# Substitutions in a minibinder against retinol-binding protein 1-like

The target is retinol-binding protein 1-like from Lingula unguis.

Target sequence: MPCDFNGVWKHDKTENFDAFLDALGVNAAKRKIAAAITPVMEITQDGDKFVVNASGGPGGATKLEFTIGQEFESEMFGHKMKNKPSWDGNKLKMIMTPLGDLKGPIVITRVVQGDELNQRMEVGNVICTRIFKKQ

Starting binder sequence: DEYEKLERLTDKLVKELIKGRKKGVSARDTMKQFKRDNPDENLDELIEDFETALFIQFLLVGFPKKHQ

Computed backbone of the complex, before any changes:
């Protein structure tokens, strides 16, 4: 197991979130609302299999599952996304590729160091970083 | 005028979301209470914006999957 993501993770801080959302084409009203939402996520990891439980998800959904090396599709703003999870050394890398005309790819890299989960998100030349703390 | 009303409602909702967050109130519960507190307002567009914003956060946190 290259990195141990197990735990309950609470958002601590974010740098450059508004610019990242703007680069994705998210309008000002949606950006204001998104900035006011603080996610808490519970991650259960068994080897390469992940279960992410996030309270109050879209449509009431609270659980996401994926396995490293197995592509899956999702939908964002009515646009289908192809998602490819992989290990990049000890980092969990997710490449999210729009199947339509939404801007992408979105590259998200996550790593746990002690009680911090460091998340780096990239679209084009815009980089956003987020820190989550283990509860 | 309609833009100005939506902007005011958005700012009002954002303040309630921040306040609720400090008290451990979920974003969905805050929106639910916001609907009850503003029964005479047309909140359709605000609700769409809220659901999109929630989806963005969920997507960026945990790779949300839509099974449908």
């Amino acid at each position: 197991m290259p990195c141990d993501f197990n735990g309950v993770w609470k958002h601590d801080k974010t740098e450059n979130f508004d610019a990242f959302l703007d680069a994705l084409g998210v309008n000002a009203a949606k950006r204001k609302i998104a900035a006011a939402i603080t996610p808490v996520m519970e991650i259960t990891q068994d080897g390469d299999k992940f279960v992410v439980n996030a309270s109050g998800g879209p449509g009431g959904a609270t659980k996401l599952e994926f396995t490293i090396g197995q592509e899956f599709e999702s939908e964002m703003f009515g646009h289908k996304m192809k998602n490819k999870p992989s290990w990049d050394g000890n980092k969990l890398k997710m490449i999210m590729t729009p199947l339509g005309d939404l801007k992408g790819p979105i590259v998200i890299t996550r790593v746990v160091q002690g009680d911090e989960l460091n998340q780096r998100m990239e679209v084009g030349n815009v980089i956003c970083t987020r820190i989550f703390k283990k509860q | 005028d309609e833009y100005e009303k939506l902007e005011r409602l958005t700012d009002k909702l954002v303040k309630e979301l921040i306040k609720g967050r400090k008290k451990g109130v979920s974003a969905r519960d805050t929106m639910k209470q916001f609907k009850r507190d503003n029964p005479d307002e047309n909140l359709d567009e605000l609700i769409e914006d809220f659901e999109t914003a929630l989806f963005i956060q969920f997507l960026l946190v945990g790779f949300p999957k839509k099974h449908q």

All structures here are computed models, and every effect on binding is a prediction drawn from them, not a measurement.

## R21I, E51F

Problem: In helix 1, binder R21 hydrogen-bonds to target T38 and the A36 backbone. E51, in helix 3, has no lasting contact. How does R21I with E51F compare with the starting baseline?

Solution: It ranks far worse and has no reliable binding mode. Isoleucine cannot make arginine's hydrogen bonds, which may contribute. The baseline stays.

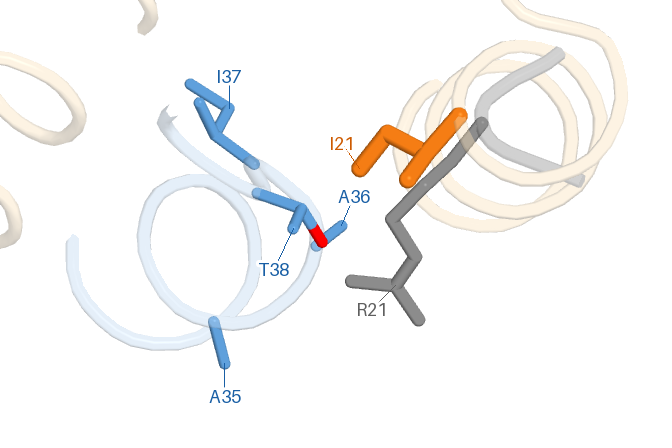
R21I overlaid on the baseline pose near target A36 and T38, with the old side chain gray, the new one orange and target residues blue. Throughout, dashed lines are the polar contacts of just the one model drawn; the text counts only contacts that most of the models share.

## L59Y, V61A, K65D, K66Y

Problem: In helix 3, binder L59 rests on target M76 and M96, while V61 touches P39, M41 and F132 and its backbone hydrogen-bonds to R110. Binder loop residues K65 and K66 graze the target near S74. What do these four substitutions do?

Solution: They are predicted to strengthen binding, and all four enter the baseline. Y59 keeps both methionine contacts and adds a hydrogen bond to target S74, a plausible but unisolated source of the gain. A61 retains only target P39, and D65 and Y66 make little contact.

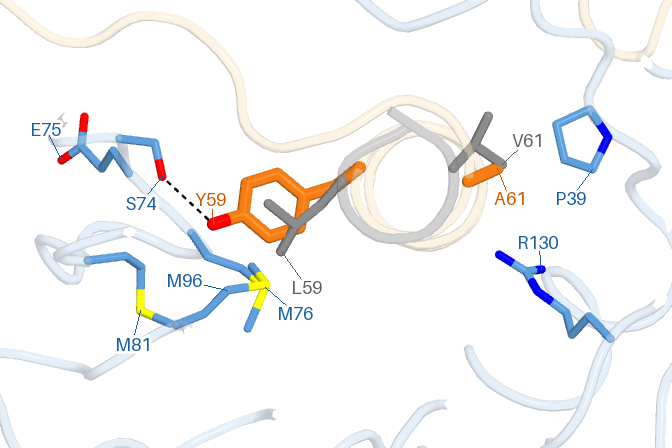
V61A and L59Y with target P39, S74, M76 and M96.

## T10V, A53G, Y59E, G62L

Problem: Binder T10 and A53 touch target I33, and A53 also meets A34. Binder Y59 engages target S74, M76 and M96, while G62 grazes L64. How does this mutant fare?

Solution: It ranks far worse, in a different pose, and is dropped. Binder L62 reaches target V52 and F66, but G53 hardly touches anything and E59 leaves the methionines. Burying a charge there is probably unfavorable.

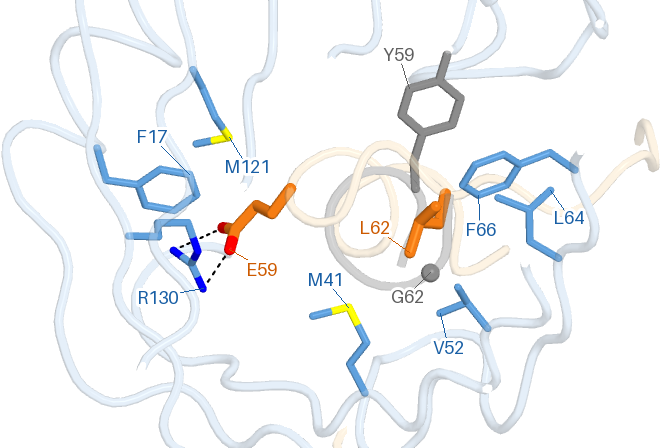
Y59E and G62L near target V52, L64 and F66, with the old binder overlaid on the new pose.

## F50Q, T52E

Problem: In helix 3, binder F50 lies against target I37, and T52 against target K30. What follows from F50Q and T52E?

Solution: A much weaker binder is expected, so the baseline holds. E52 forms a salt bridge with target K30, but Q50 moves to I33, and binder R28 loses its hydrogen bond to target G57. The bridge apparently cannot offset these changes.

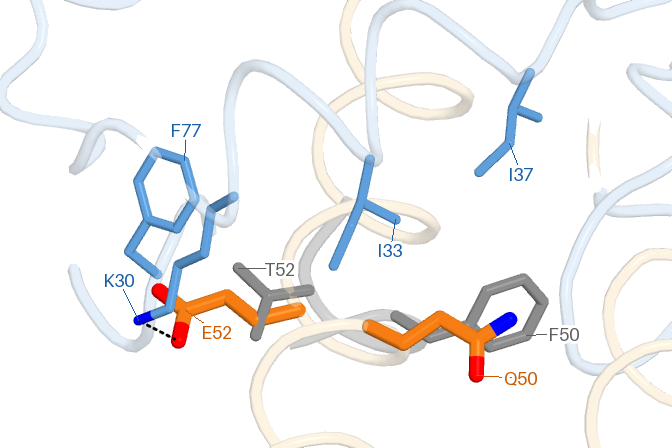
T52E and F50Q with target K30, I33 and I37.

## L17R, I56F

Problem: Binder L17 contacts target A36, and binder I56 sits against target V26 and F77. What is the effect of L17R with I56F?

Solution: The pair is predicted to weaken binding greatly and is set aside. No dependable pose emerges. A charge at one nonpolar contact, or extra bulk at the other, could be responsible.

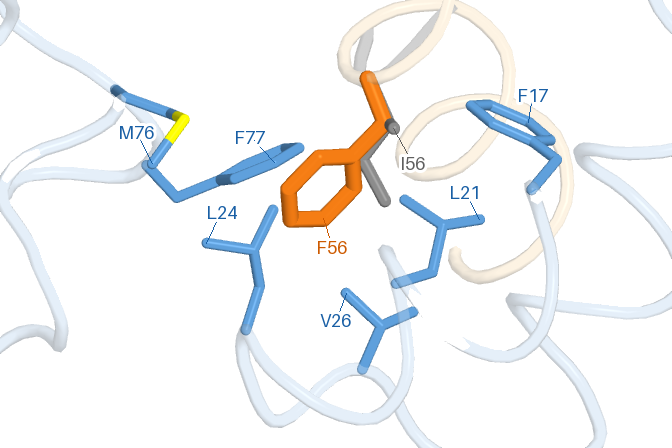
I56F with target F17, V26 and F77.

## R21T, A27M, R28Y, H67N

Problem: Binder R21 hydrogen-bonds to the backbone of target A35 and A36. In helix 2, A27 touches target I37 and R28 hydrogen-bonds to the target G57 backbone. Binder H67 has no regular partner. Where does this mutant rank?

Solution: It ranks far worse than the baseline, which stays. The pose shifts, taking T21 and M27 to target P58 and Y28 to F77. Binder helix 1 loses contacts with target I33 and A36, suggesting that the arginines help position the binder.

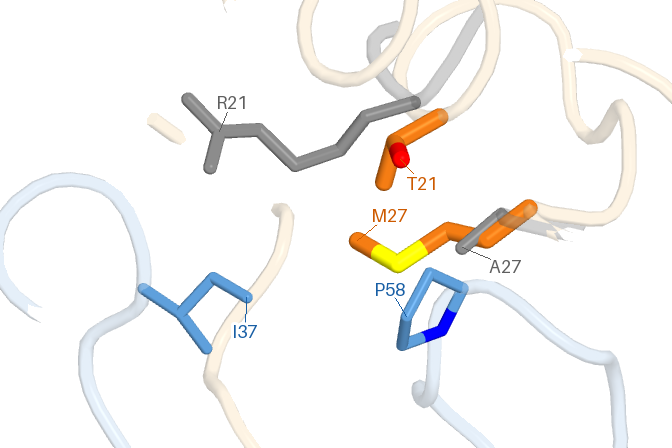
R21T and A27M near target I37 and P58, with the old binder overlaid on the new pose.

## F50E, A53L, F63R, D65L

Problem: Binder F50 touches target I37, and A53 touches I33 and A34. In the binder's loop, F63 meets target V52 and D65 brushes E73 and S74. What happens when all four change?

Solution: Predicted binding weakens sharply, and nothing is kept. In a shifted pose, R63 and L65 form backbone hydrogen bonds with target E75 and E73. Binder E50 and L54 both leave target I37, and that lost packing may outweigh the new bonds.

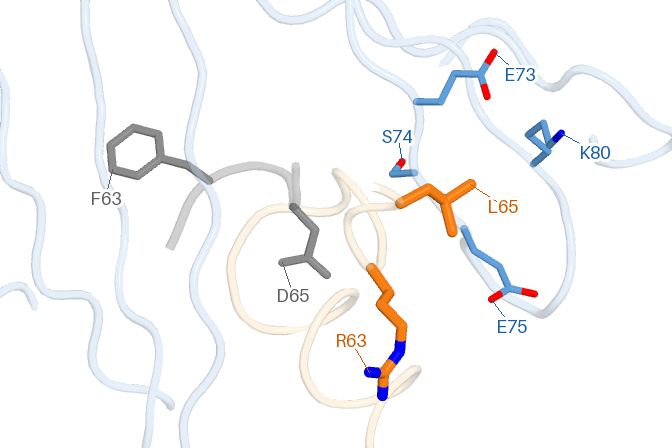
F63R and D65L near target E73, S74 and E75, with the old binder overlaid on the new pose.

## V14D, A53L, F58A, P64L

Problem: Binder V14 touches target K32 and I33, and A53 touches I33 and A34. Binder F58 covers target P39 and A54 through P58, while P64 meets L64, F72, S74 and N83. How do these substitutions affect binding?

Solution: They are predicted to weaken it greatly, leaving no trustworthy pose, and are discarded. Charge or crowding beside target I33 is one possible cause.

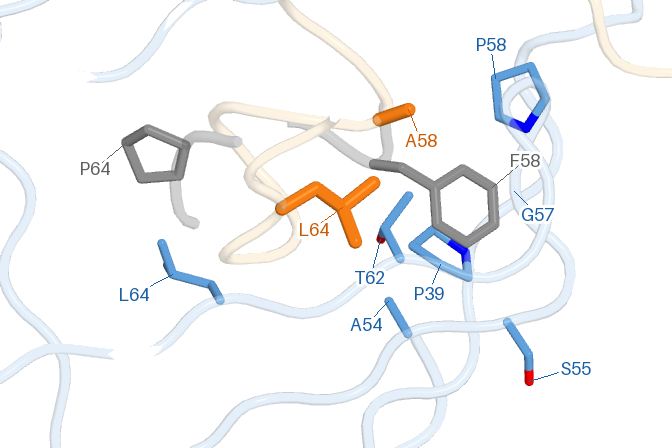
F58A and P64L with target P39, G57, P58 and L64.

## D11W, V14L, L17W, A53L

Problem: Binder D11 forms a salt bridge with target K32. Binder V14, L17 and A53 line the same target helix, from K32 to A36. What comes of enlarging all four?

Solution: The mutant ranks far worse, without a settled pose, so the baseline remains. Tryptophan cannot form the salt bridge, and the added bulk may not fit against this helix.

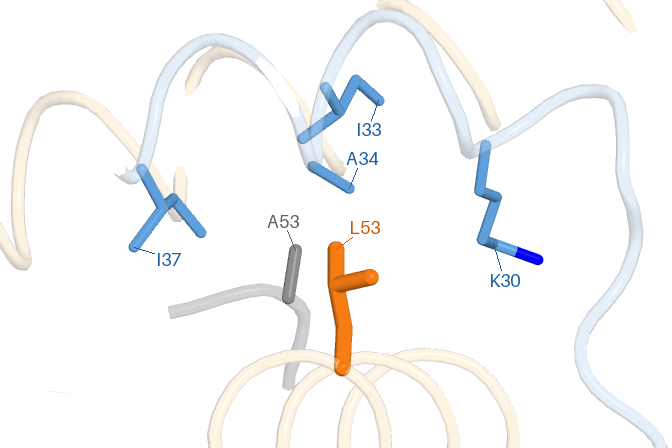
A53L with target K30, I33, A34 and I37.

## Q57S, P64R

Problem: Binder Q57 touches target F17 and hydrogen-bonds to R130 and the backbone of A34 and I37. Binder P64 rests on target L64, F72, S74 and N83. What do Q57S and P64R change?

Solution: The mutant is expected to be a weaker binder and is not kept. S57 preserves the backbone hydrogen bonds but seems too short to reach target F17 and R130. R64 retains only target L64.

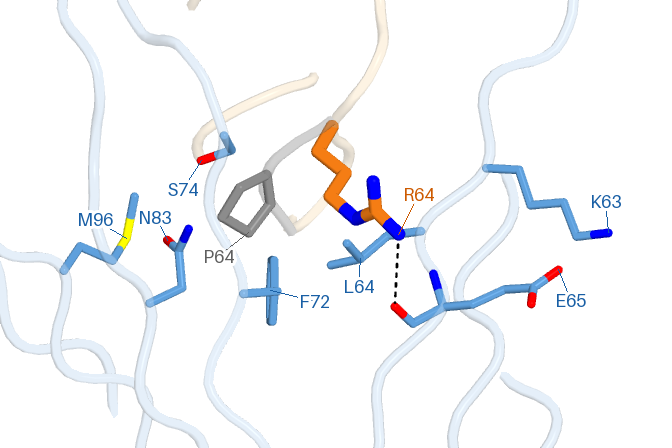
P64R with target L64, F72, S74 and N83.

## F55V, H67W

Problem: Binder F55 lies against target P58, M76 and F77, while H67 has no persistent contact. How does F55V with H67W compare?

Solution: It ranks about the same, and the baseline is unchanged. V55 keeps only target P58, and W67 skims E75. The ring at binder position 55 appears dispensable, at least in this pairing.

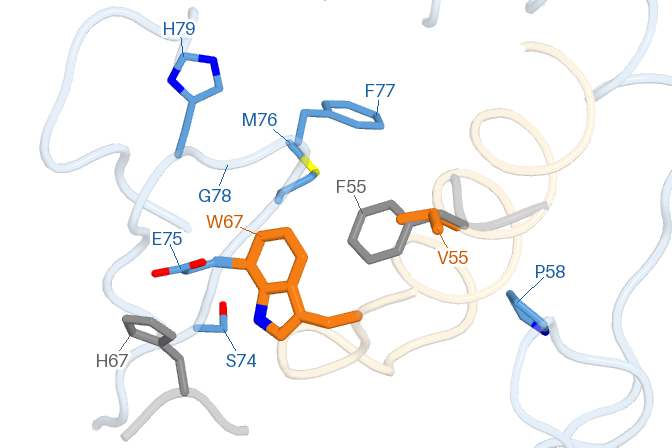
H67W and F55V near target P58, E75, M76 and F77, with the old binder overlaid on the new pose.

## F55V, L60H, G62T, Y66G

Problem: Binder L60 nestles against target F17, F20 and M121, with backbone hydrogen bonds to R110 and Q119. Binder F55 touches target P58, M76 and F77, G62 grazes L64, and Y66 has no steady partner. What is predicted for this mutant?

Solution: It ranks worse and is dropped. H60 keeps only target F20 and Q119, while T62 picks up M41, V52 and R110. V55 again touches only target P58, and G66 makes little contact. Since F55V is tolerated alongside H67W, suspicion falls more on the polar H60 or the larger T62.

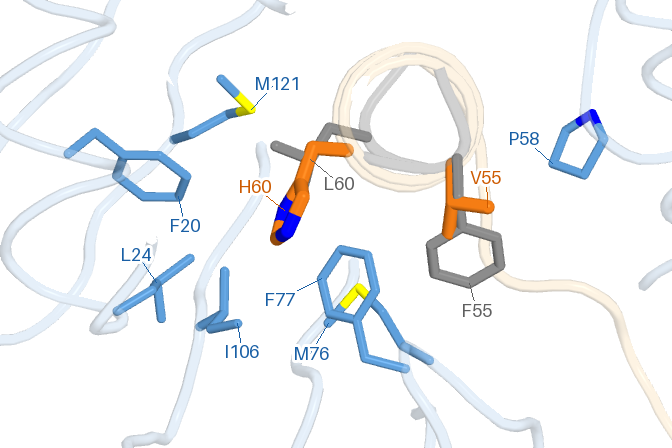
L60H and F55V with target F20, P58, M76 and M121.

## D49K, F50Y

Problem: Binder D49 forms a salt bridge with target K30, and binder F50 touches target I37. What results from D49K and F50Y?

Solution: Binding is predicted to be much weaker, so neither is kept. K49 puts a positive charge beside target K30, and Y50 leaves I37, only brushing I33. Either could hurt, even though binder E48 takes over the salt bridge.

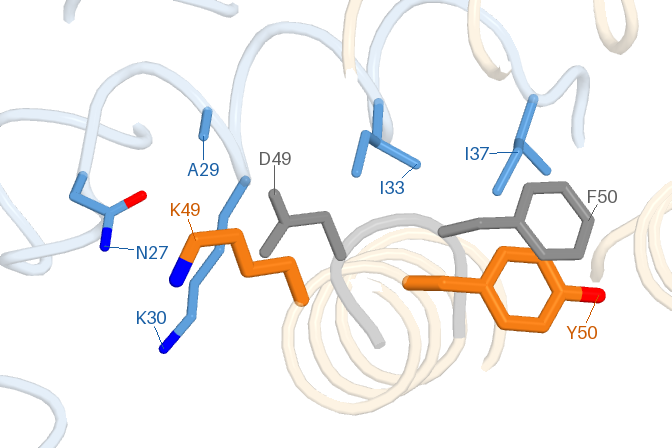
D49K and F50Y with target K30, I33 and I37.

## L60V, F63L

Problem: Binder L60 contacts target F17, F20 and M121, and binder F63 contacts target V52. What happens with smaller nonpolar side chains at both sites?

Solution: The mutant ranks far worse, with no credible pose, and the baseline stands. Shape may matter as well as hydrophobicity, since valine is shorter than leucine and less suited to a helix.

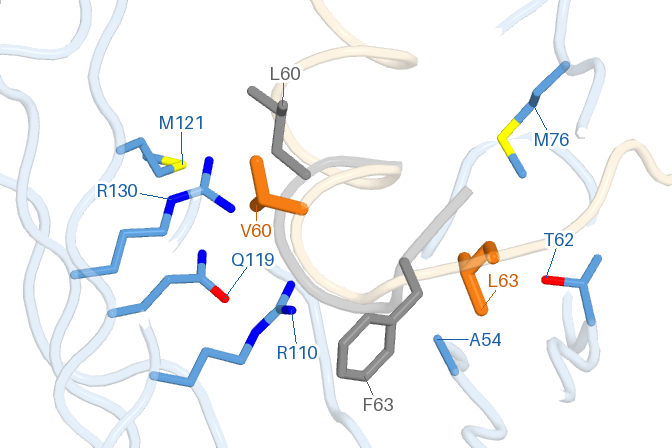
L60V and F63L with target A54, R110, Q119 and M121.

## Y59F, L60Q, F63D, Q68L

Problem: Binder Y59 hydrogen-bonds to target S74, L60 touches F17, F20 and M121, and F63 touches V52. The binder's terminal Q68 has no stable contact. How does this combination fare?

Solution: It is expected to be a far weaker binder and is rejected. The pose is uncertain, but losing tyrosine's hydroxyl and placing polar groups at two nonpolar contacts are plausible costs.

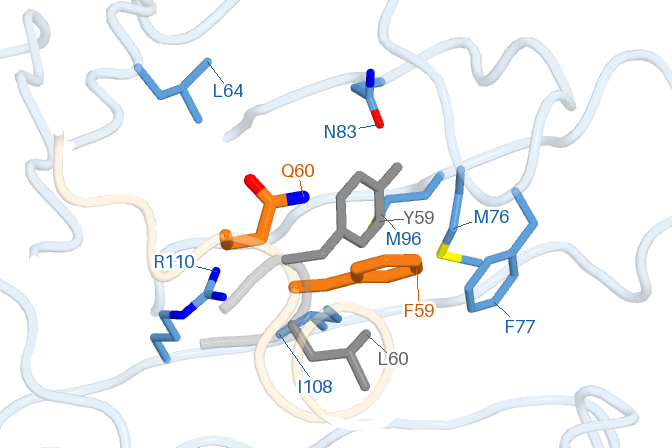
L60Q and Y59F overlaid on the baseline pose near target M76, M96 and R110.

## V14I, H67D

Problem: Binder V14 sits against target K32 and I33, while H67 makes no lasting contact. What do V14I and H67D do?

Solution: They rank far worse and are not adopted. I14 keeps the same partners and D67 finds none, yet the pose shifts. Binder R28 loses target G57, and binder P64 loses target F72. The local contacts do not explain so large a drop.

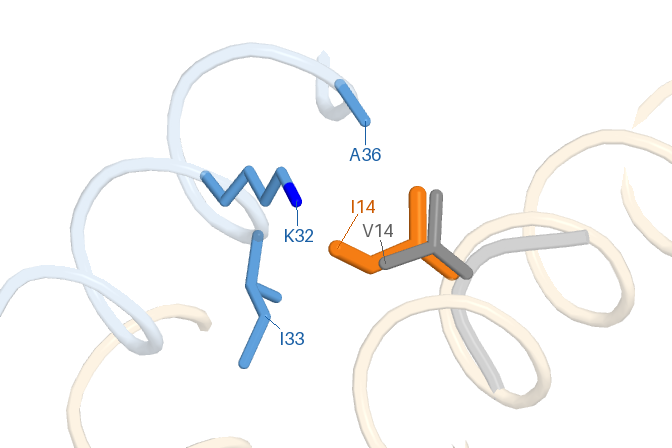
V14I near target K32, I33 and A36, with the old binder overlaid on the new pose.

## R21L, R28Q, D49N, F58Y

Problem: Binder R21 and R28 hydrogen-bond to the target backbone around A36 and G57, respectively. Binder D49 pairs with target K30, and F58 covers P39 and A54 through P58. What is the combined effect?

Solution: The substitutions are predicted to weaken binding greatly, and the baseline persists. In a shifted pose, L21 meets target P58, Q28 meets F77, and N49 touches K30 without a salt bridge. Y58 hydrogen-bonds to the target G59 backbone, apparently too little to replace three polar anchors.

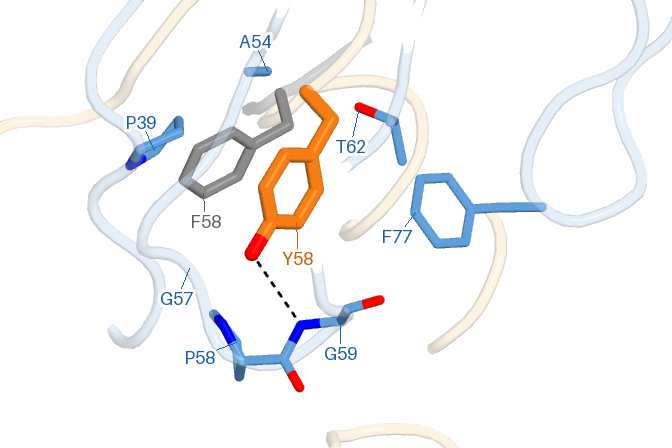
F58Y with target G57, P58, G59 and F77.

## F58Q, P64A

Problem: Binder F58 spreads across target P39 and A54 through P58, and binder P64 touches target L64, F72, S74 and N83. How does F58Q with P64A rank?

Solution: It ranks better, and both substitutions join the baseline. Q58 hydrogen-bonds to the target G56 backbone and touches G57, while A64 makes only glancing contact. Binder E7 gains a salt bridge with target K32, and binder I18 reaches target A36. An amide may suit this glycine-rich loop's exposed backbone, though neither substitution is tested alone.

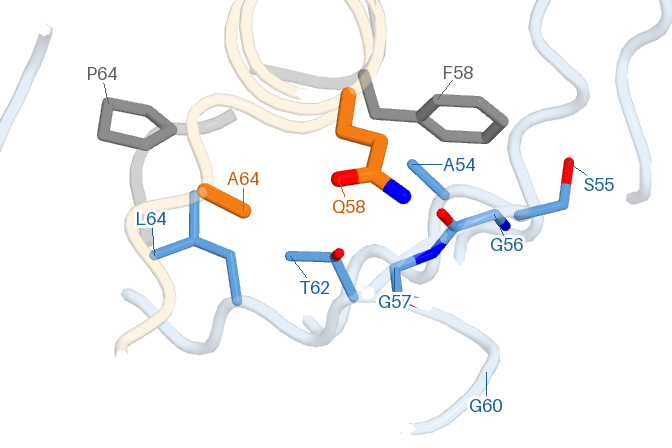
F58Q and P64A with target G56, G57, T62 and L64.

## K19R, G62S

Problem: Binder K19, in helix 1, has no regular target contact. Binder G62 grazes target V52, L64 and R110. What follows from K19R and G62S?

Solution: A weaker binder is expected, so the baseline is retained. R19 finds no partner, S62 presses on target V52, and binder A27 loses target I37. Even a small side chain at position 62 may nudge the binder out of place.

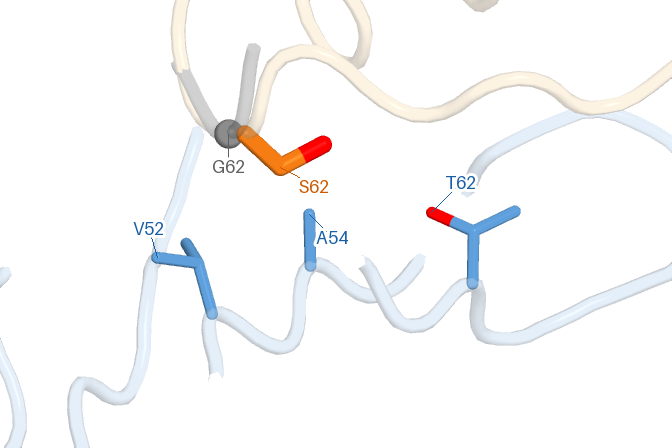
G62S with target V52, A54 and T62.

## What this target wants from a binder

The best design ranks better than the start and has a confidently predicted interface. It carries F58Q, L59Y, V61A, P64A, K65D and K66Y.

Final binder sequence: DEYEKLERLTDKLVKELIKGRKKGVSARDTMKQFKRDNPDENLDELIEDFETALFIQQYLAGFADYHQ

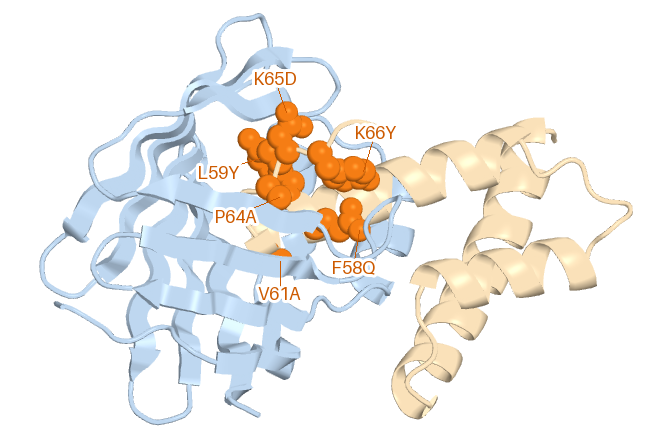
The final complex, with the target pale blue, the binder pale orange and side chains that differ from the start as orange spheres.

Every mutant combines substitutions, so preferences at single positions are inferences. The predictions favor a binder whose helix 3 carries the core of the interface. I56 and L60 supply aliphatic packing against target V26, F77, F17, F20 and M121. Q57 reaches target R130 and the backbone of A34 and I37, Q58 bonds to the G56 backbone, and Y59 combines methionine packing with a hydrogen bond to S74. Small residues appear to suit binder positions 53, 61, 62 and 64, while position 55 seems more tolerant.

Around this core, the predictions favor nonpolar binder V14, L17 and F50 against target I33, A36 and I37. They also favor acidic E7, D11 and D49 facing target K32 and K30, and arginines at binder positions 21 and 28 to hold the target backbone.

They disfavor extra bulk against the target helix around I33, charge at binder position 59, polar or shorter replacements for L60, and trading existing anchors for new contacts in a shifted pose.